# A nanobody against a PqqD family protein

The target is a PqqD family protein from Bacillaceae: MNIKLNKDLIVFEEDEEILLINMKENTFHSLDSISSIIWNKIEEYKQVDDVIKFISENSDGEKKIIRKDITEFIYNLEKVGVIEIDEKV

The starting nanobody, numbered sequentially along its chain: QVQLVESGGGLVQPGGSLRLSCAASGFTFSSDNFLGMGWFRQAPGQGLEAVAAILYSGDKTYYADSVKGRFTISRDNSKNTLYLQMNSLRAEDTAVYYCAARRRRRGYLSTGFDYWGQGTLVTVSS

Co-folded model of the target and the binder:
């Protein structure tokens, strides 16, 4: 699954948190320090499976739980309009 | 206990200027539990529109395309007051203007503003 960032999104890092601002949609979101790490990989890879692979390889958690948690987080980002998930084969 | 009180609205001719103020009480802009502030407006019969935002550091500001180059957001930490300088006003700037504040929140994803003022009316008319 490919990830496309909203083109009008302003991304700002402050004190290990990330702020996501879209003045056209009147939205202001913040990510905590853990979610900010995941966001940085979303920005870098723009691929759901690559993000999950990175987090799984750098965490002590069970891979199945990590996949579920990262997938849920990415869906929540799409739900609030900061990304678009492109489902391709 | 947190309050935001807007002032400085009024009637002005096209091309004129106004400065809006938002006096904050119950928190301070220099506090580490403060994340940012913004100005929003609502024209008659319209939805809420973001106008400008300023982050807690004070050196990051953002503007709607409709106001870039005409409006300036600023703050004075010693007076605990947010400002919006509005120049070259147009009829379409007529709206009730609200200030809003965002505190830091715990959570992996948090959305919106925590505190809102009651608003101040700006009317731009010949």
């Amino acid at each position: 699954m490919n990830i496309k960032l909203n083109k009008d999104l302003i991304v700002f890092e402050e004190d290990e948190e990330i702020l996501l601002i879209n003045m056209k949609e009147n939205t202001f979101h913040s990510l905590d320090s853990i979610s900010s790490i995941i966001w940085n990989k979303i920005e870098e890879y723009k691929q759901v499976d690559d993000v999950i692979k990175f987090i799984s390889e750098n965490s002590d958690g069970e891979k199945k739980i990590i996949r579920k948690d990262i997938t849920e987080f990415i869906y929540n980002l799409e739900k609030v309009g900061v990304i678009e998930i492109d489902e391709k084969v | 206990q947190v309050q935001l009180v807007e002032s400085g609205g009024g009637l002005v001719q096209p091309g004129g200027s106004l400065r809006l103020s938002c006096a904050a009480s119950g928190f301070t802009f220099s506090s580490d539990n403060f994340l940012g502030m913004g100005w929003f407006r609502q024209a008659p019969g319209q939805g809420l529109e973001a106008v400008a935002a300023i982050l807690y550091s004070g050196d990051k500001t953002y503007y709607a395309d409709s106001v870039k180059g005409r409006f300036t957001i600023s703050r004075d930490n010693s007076k605990n007051t947010l400002y919006l300088q509005m120049n070259s006003l147009r009829a379409e700037d007529t709206a009730v203007y609200y200030c809003a504040a965002r505190r830091r929140r715990r959570g992996y994803l948090s959305t919106g503003f925590d505190y809102w003022g009651q608003g101040t009316l700006v009317t731009v008319s010949s």

Every structure and every verdict on binding here is computed rather than measured.

## CDR2 and CDR1 beside the target's strands

Is G58S predicted to help or hurt the interaction with the target? Hurt. Binder Gly58, in CDR2, has no lasting contact with the target, and the serine mutant cannot be placed reliably, so contacts do not explain the loss. The starting design remains the template, the best design so far, from which each mutant is made.

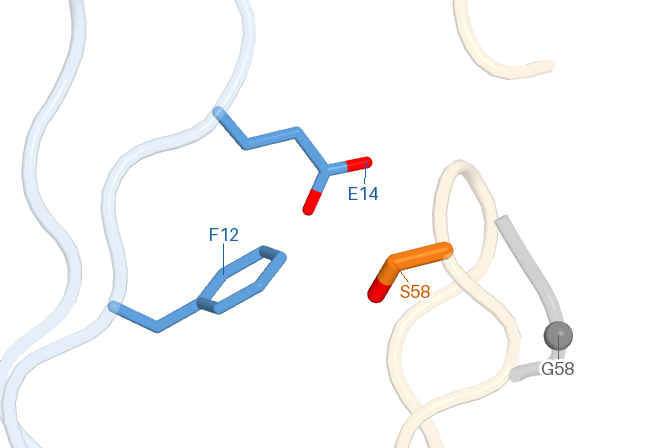
G58S laid onto the template's pose near target Phe12 and Glu14, with the old side chain gray, the new one orange and target residues blue. Throughout, dashed lines are the polar contacts of just the one model drawn; the discussion ignores those that don't recur across predictions.

Is L35V predicted to be affinity-enhancing, affinity-reducing or neutral? Affinity-reducing. Binder Leu35, in CDR1, rests against target Leu19, while the mutant's binding mode is uncertain. Valine is also hydrophobic, but it is shorter and may not reach that partner.

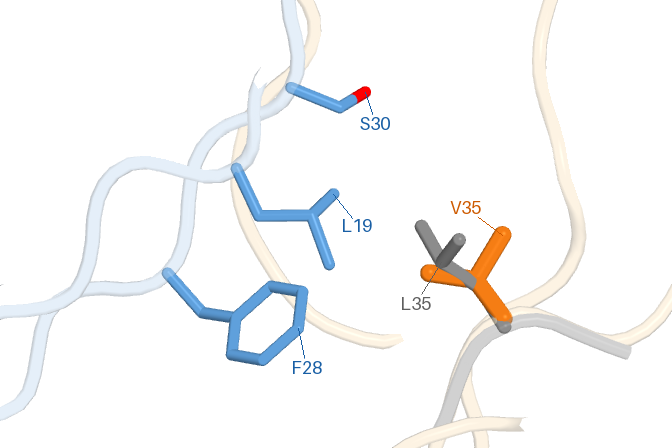
L35V with target Leu19, Phe28 and Ser30.

## CDR3 near target Asp32

Is a gain, a loss or no change in binding expected from G107N? A loss. Binder Gly107 only grazes target Asp32, and no dependable structure emerges with asparagine. With so little contact to lose, the cause may be that CDR3 needs glycine's small size or backbone freedom here.

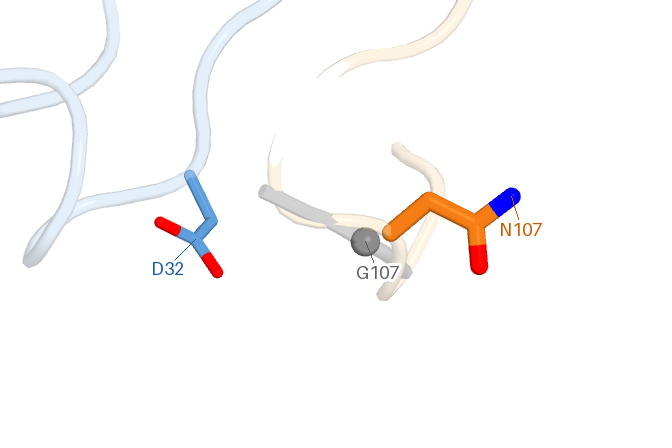
G107N beside target Asp32.

Would one expect Y108N to bind less well than the template? No, comparable binding is predicted. Binder Tyr108 hydrogen-bonds through its backbone to target Asp32 and Ser35, lies against target Phe73 and hydrogen-bonds to target Asn76. Asparagine keeps all but the Asn76 bond, which therefore seems dispensable. The template keeps tyrosine.

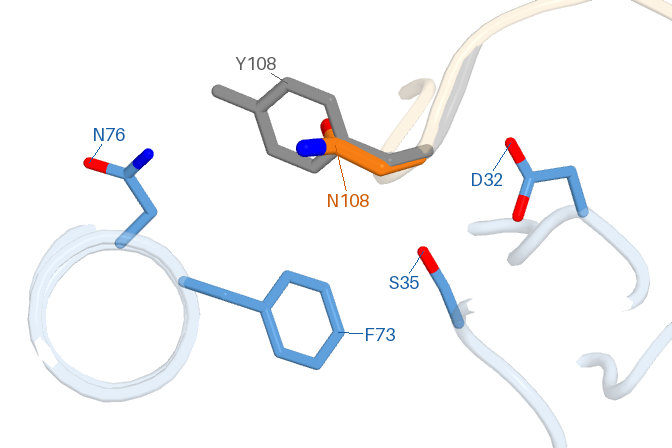
Y108N with target Asp32, Ser35, Phe73 and Asn76.

## Across the target's strands and neighboring helix

Should L35Y/Y56S help or hurt modelled binding? Hurt. In the template, binder Leu35 meets target Leu19, and Tyr56 of CDR2 leans on target Glu14. The mutant's contacts are unresolved. A tyrosine might crowd position 35, or a serine might leave a gap at 56, but the effects cannot be separated.

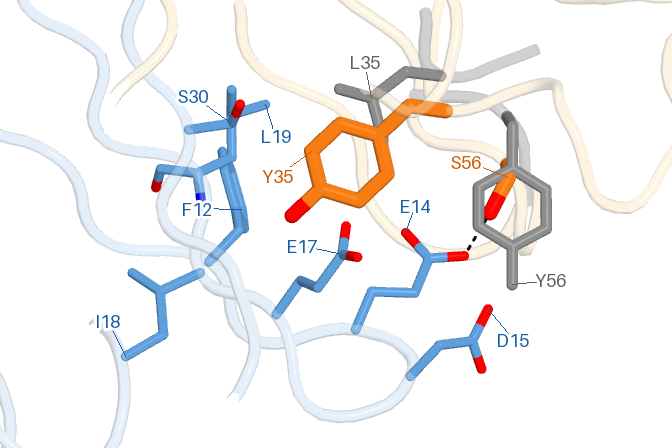
L35Y/Y56S with nearby target residues, including Phe12, Glu14 and Leu19.

How do the predictions classify S110H: affinity-enhancing, affinity-reducing or neutral? Affinity-reducing. Ser110 of CDR3 forms a backbone-to-backbone hydrogen bond with target Ser30. Histidine could make the same bond in principle, yet the mutant finds no convincing fit. Its ring may be too large where the chains run so close.

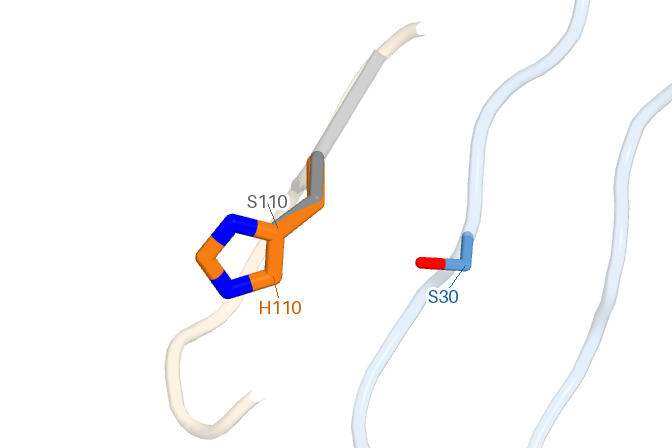
S110H beside target Ser30.

Gain, loss or no change in predicted affinity from Y56N/L109I? Loss. Binder Tyr56 lies against target Glu14, while Leu109 of CDR3 nestles among target Leu31, Asn76, Leu77 and Val80. The mutant's placement is uncertain. Isoleucine branches closer to the backbone and may fit this largely hydrophobic pocket poorly, though losing the ring at 56 could equally be responsible.

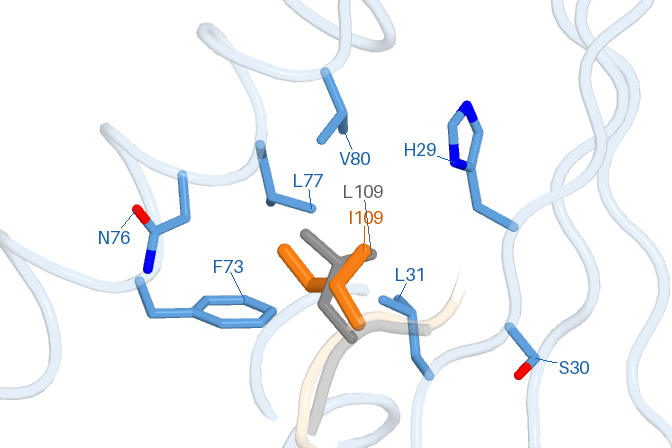
L109I among target residues including Leu31, Asn76, Leu77 and Val80.

Would one anticipate weaker binding from R104S than from the template? Yes, weaker binding is predicted. Arg104 of CDR3 forms salt bridges with target Asp15 and Glu17. There is no trustworthy model of the mutant complex, but a short, neutral serine cannot make salt bridges, which probably accounts for the loss.

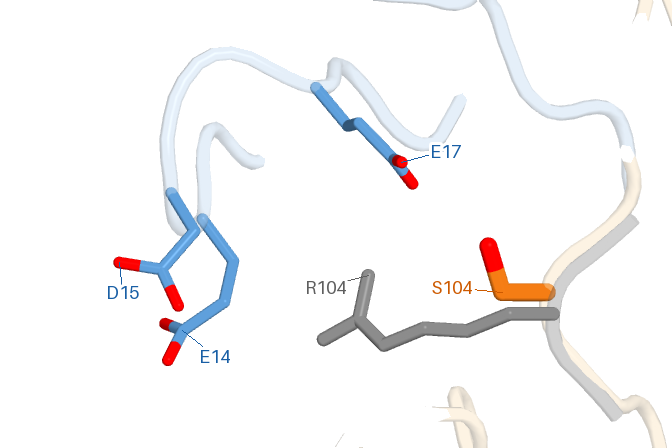
R104S with target Glu14, Asp15 and Glu17.

Would L55M help or hurt the predicted interaction? Neither, really. Leu55 of CDR2 touches target Phe12, and the longer methionine also reaches target Leu19 and Ile21. Elsewhere, binder Tyr108 loses its hydrogen bond to target Asn76. The broader hydrophobic contact comes with no net advantage, and leucine stays.

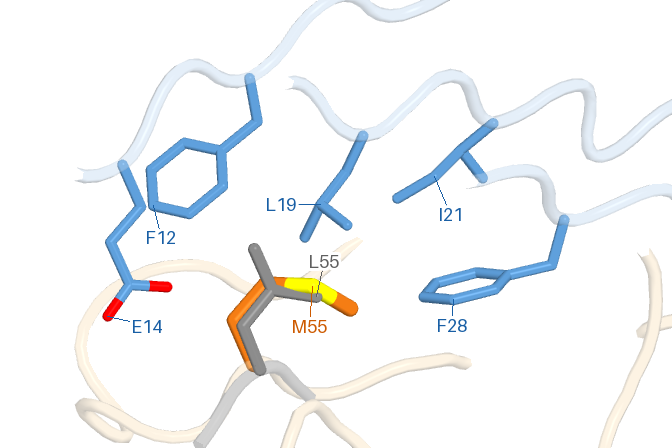
L55M with target residues including Phe12, Leu19 and Ile21.

Does T111L enhance computed affinity, reduce it or leave it alone? It reduces it greatly. Thr111 of CDR3 both sits against target His29 and hydrogen-bonds to it. Leucine is larger and has no hydroxyl, and the mutant lacks a well-defined binding mode. The site seems to need threonine's compact shape, its hydrogen bond or both.

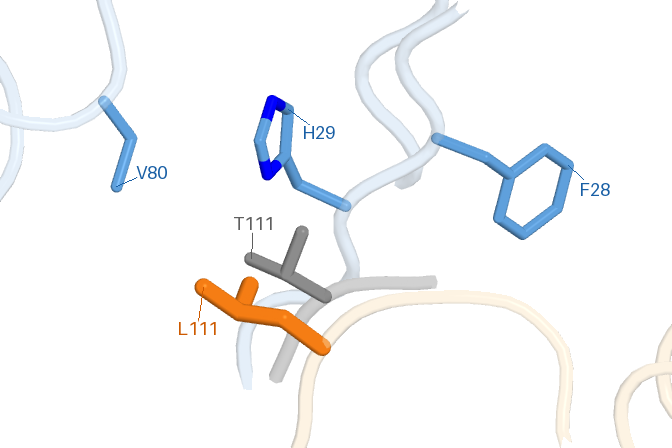
T111L laid onto the template's pose, with target Phe28, His29 and Val80.

Does the prediction for R104D show a gain, a loss or no change? A large loss. Binder Arg104 pairs with target Asp15 and Glu17, so aspartate would bring a negative charge to an acidic patch. The mutant cannot be positioned with confidence, but repulsion would explain why reversing the charge costs more than removing it with serine.

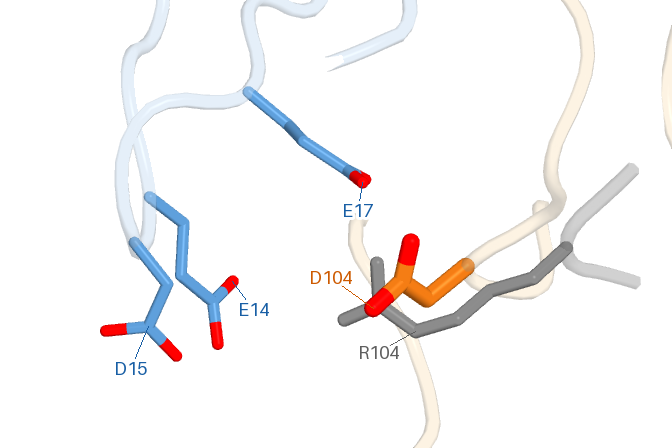
R104D with target Glu14, Asp15 and Glu17.

Is R102G expected to bind less well than the template? Yes, it is predicted to be weaker. Arg102 of CDR3 hydrogen-bonds to target Ser30, and the mutant's contacts are unclear. Glycine removes the whole side chain, so an empty space or a looser loop could be to blame rather than the missing bond.

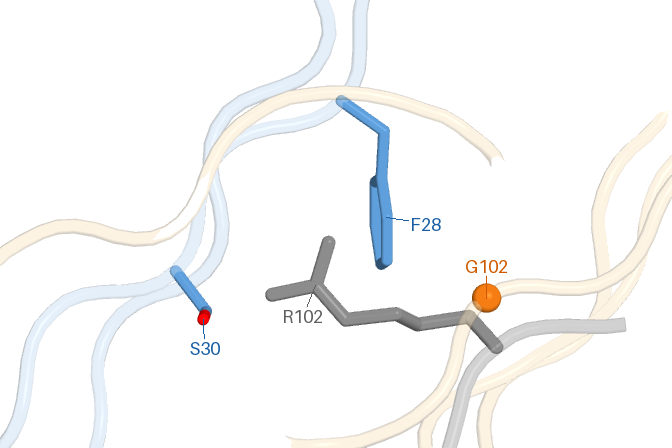
R102G with target Phe28 and Ser30.

Is Y56S/K60S expected to help or hurt binding? Hurt. In CDR2, Ser56 hydrogen-bonds to target Glu14 where tyrosine lies against it, and Ser60 touches target Phe12 as lysine does. Both partners are retained, but the small serines probably cover less of them. Either substitution could carry the cost, and the template is still the starting design.

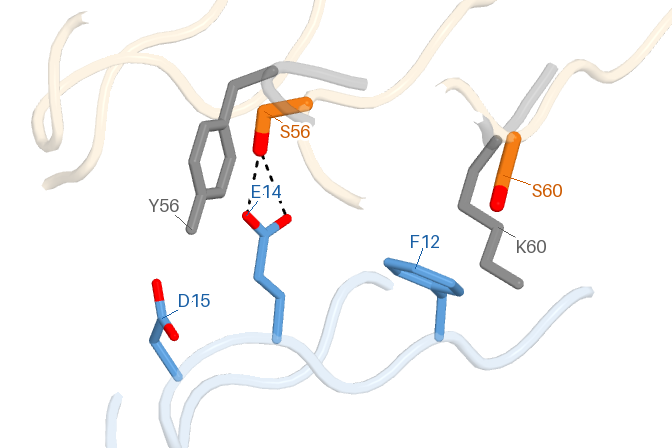
Y56S/K60S with target Phe12, Glu14 and Asp15.

## Around target His29, Asp32 and Phe73

Which class do the predictions give G36A/Y108H: affinity-enhancing, affinity-reducing or neutral? Affinity-enhancing. In CDR1, Ala36 brushes target Leu19, whereas glycine has no consistent contact. In CDR3, His108 keeps tyrosine's backbone bonds to target Asp32 and Ser35 and its contact with target Phe73. It gives up the bond to target Asn76 but adds side-chain hydrogen bonds to Asp32 and Ser35, plausible partners for a small polar ring. Binder Ala50, in the framework, also gains contact with target Phe28. Neither substitution can be credited alone, and both enter the new template.

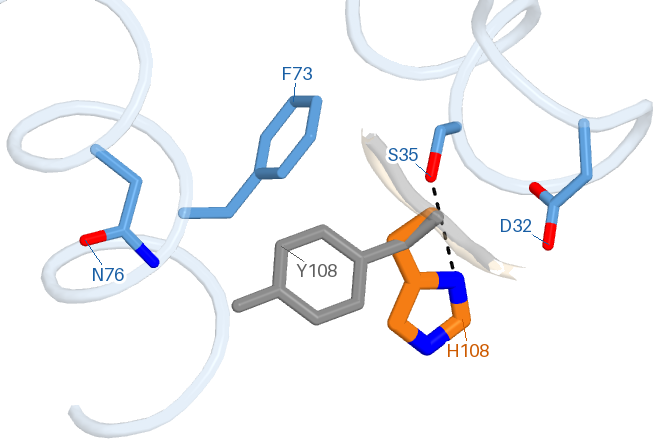
Y108H with target Asp32, Ser35, Phe73 and Asn76.

Gain, loss or no change in computed binding from T111H? A large loss. Binder Thr111 fits against target His29 and hydrogen-bonds to it, while the mutant yields no reliable complex. Histidine can form hydrogen bonds, yet like leucine it fares very poorly, suggesting that size and geometry matter here beyond polarity alone.

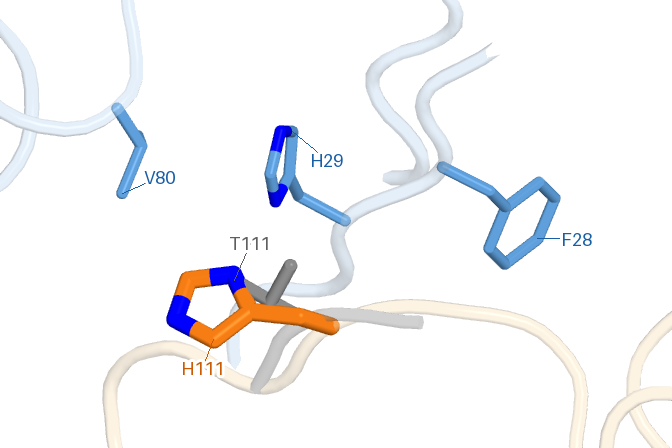
T111H with target Phe28, His29 and Val80.

Would one anticipate H108R binding less well than the template? No, better binding is predicted. Binder Arg108 gives up histidine's side-chain bonds to target Asp32 and Ser35, but still bonds to Asp32 through the backbone and lies against target Phe73. It also reaches target Asp69, on a helix, to form a salt bridge. That pairing probably outweighs the losses, which include the contact between binder Ala50 and target Phe28. Arg108 joins Ala36 in the template.

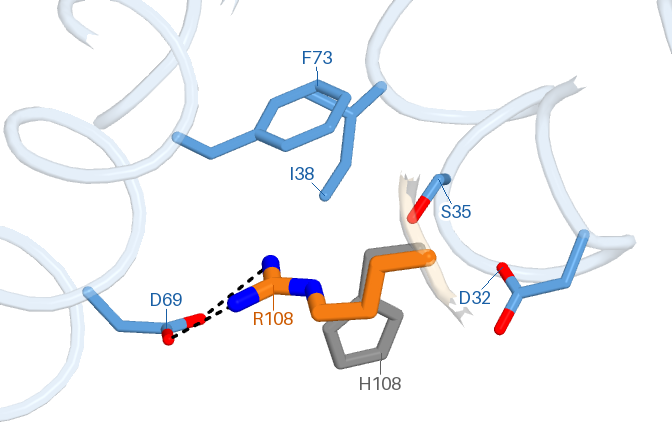
H108R with target residues including Asp32, Asp69 and Phe73.

## Around target Glu14 and Leu19

On this template, would G58S help or hurt predicted binding? Hurt. Binder Gly58 has no stable contact, whereas Ser58 hydrogen-bonds to target Glu14 through both backbone and side chain, and binder Ser57 gains a bond to Glu14 too. These contacts do not explain the result. Since serine loses on both templates, CDR2 may need a backbone shape that glycine adopts more easily. Gly58 stays.

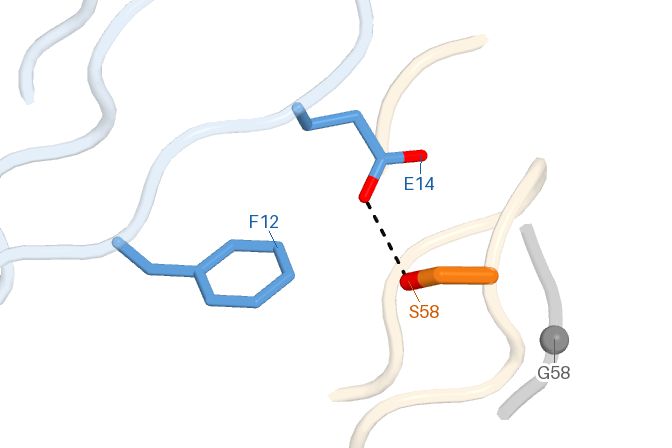
G58S with the template laid onto the mutant's pose, near target Phe12 and Glu14.

Is R102M modelled as affinity-enhancing, affinity-reducing or neutral? Strongly affinity-enhancing. Binder position 102 exchanges arginine's hydrogen bond to target Ser30 for methionine's contact with target Leu19. Elsewhere, binder Ala50 trades target Met23 for Phe28, while target Glu14 gains a contact from binder Leu55 and a hydrogen bond from binder Ser57. Glycine and methionine both forgo arginine's bond, with opposite outcomes, so filling this space with a nonpolar side chain appears to matter more. Met102 is kept.

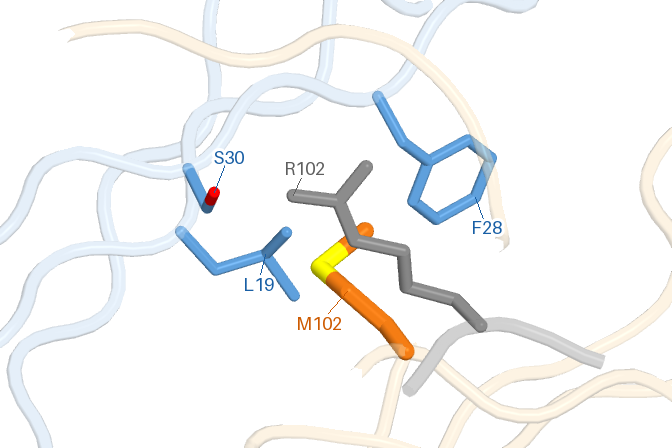
R102M with target Leu19, Phe28 and Ser30.

## The whole interface

The best design carries G36A/R102M/Y108R. Its interface is modelled with confidence, and it is predicted to bind far better than the starting nanobody.

Its sequence: QVQLVESGGGLVQPGGSLRLSCAASGFTFSSDNFLAMGWFRQAPGQGLEAVAAILYSGDKTYYADSVKGRFTISRDNSKNTLYLQMNSLRAEDTAVYYCAAMRRRRGRLSTGFDYWGQGTLVTVSS

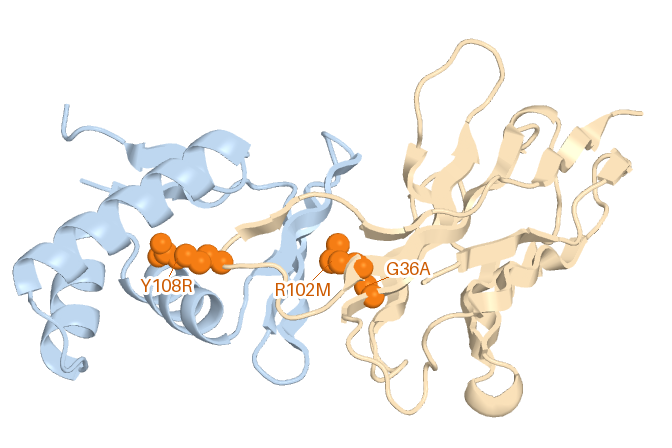
The final complex, with the target pale blue, the binder pale orange and the side chains that differ from the start as orange spheres.

The predictions favor a binder whose CDR3 runs along a target strand, with the backbones of binder Ser110 and Gly112 bonded to target Ser30 and Phe28. Small residues suit this stretch: glycine at 107, serine at 110 and especially threonine at 111, against target His29. Binder Leu109 occupies the adjoining hydrophobic pocket, although its contribution is never tested alone.

They also favor long, positive side chains facing the target's acids, with binder Arg104 near target Glu17 and binder Arg108 reaching target Asp69. Around target Leu19, the preference is for nonpolar side chains of sufficient reach: binder Leu35, Met102, and leucine or methionine at 55. Binder Phe40, Ala50, Ala53, Tyr62 and Phe113 cover target Phe28 in the final model, but no substitution tests them.

The predictions weigh most heavily against a negative charge at binder position 104 and bulk at 111. They also disfavor removing the side chain at 102, shortening it at 35 or 104, and replacing Gly58 with serine, even where that serine adds hydrogen bonds.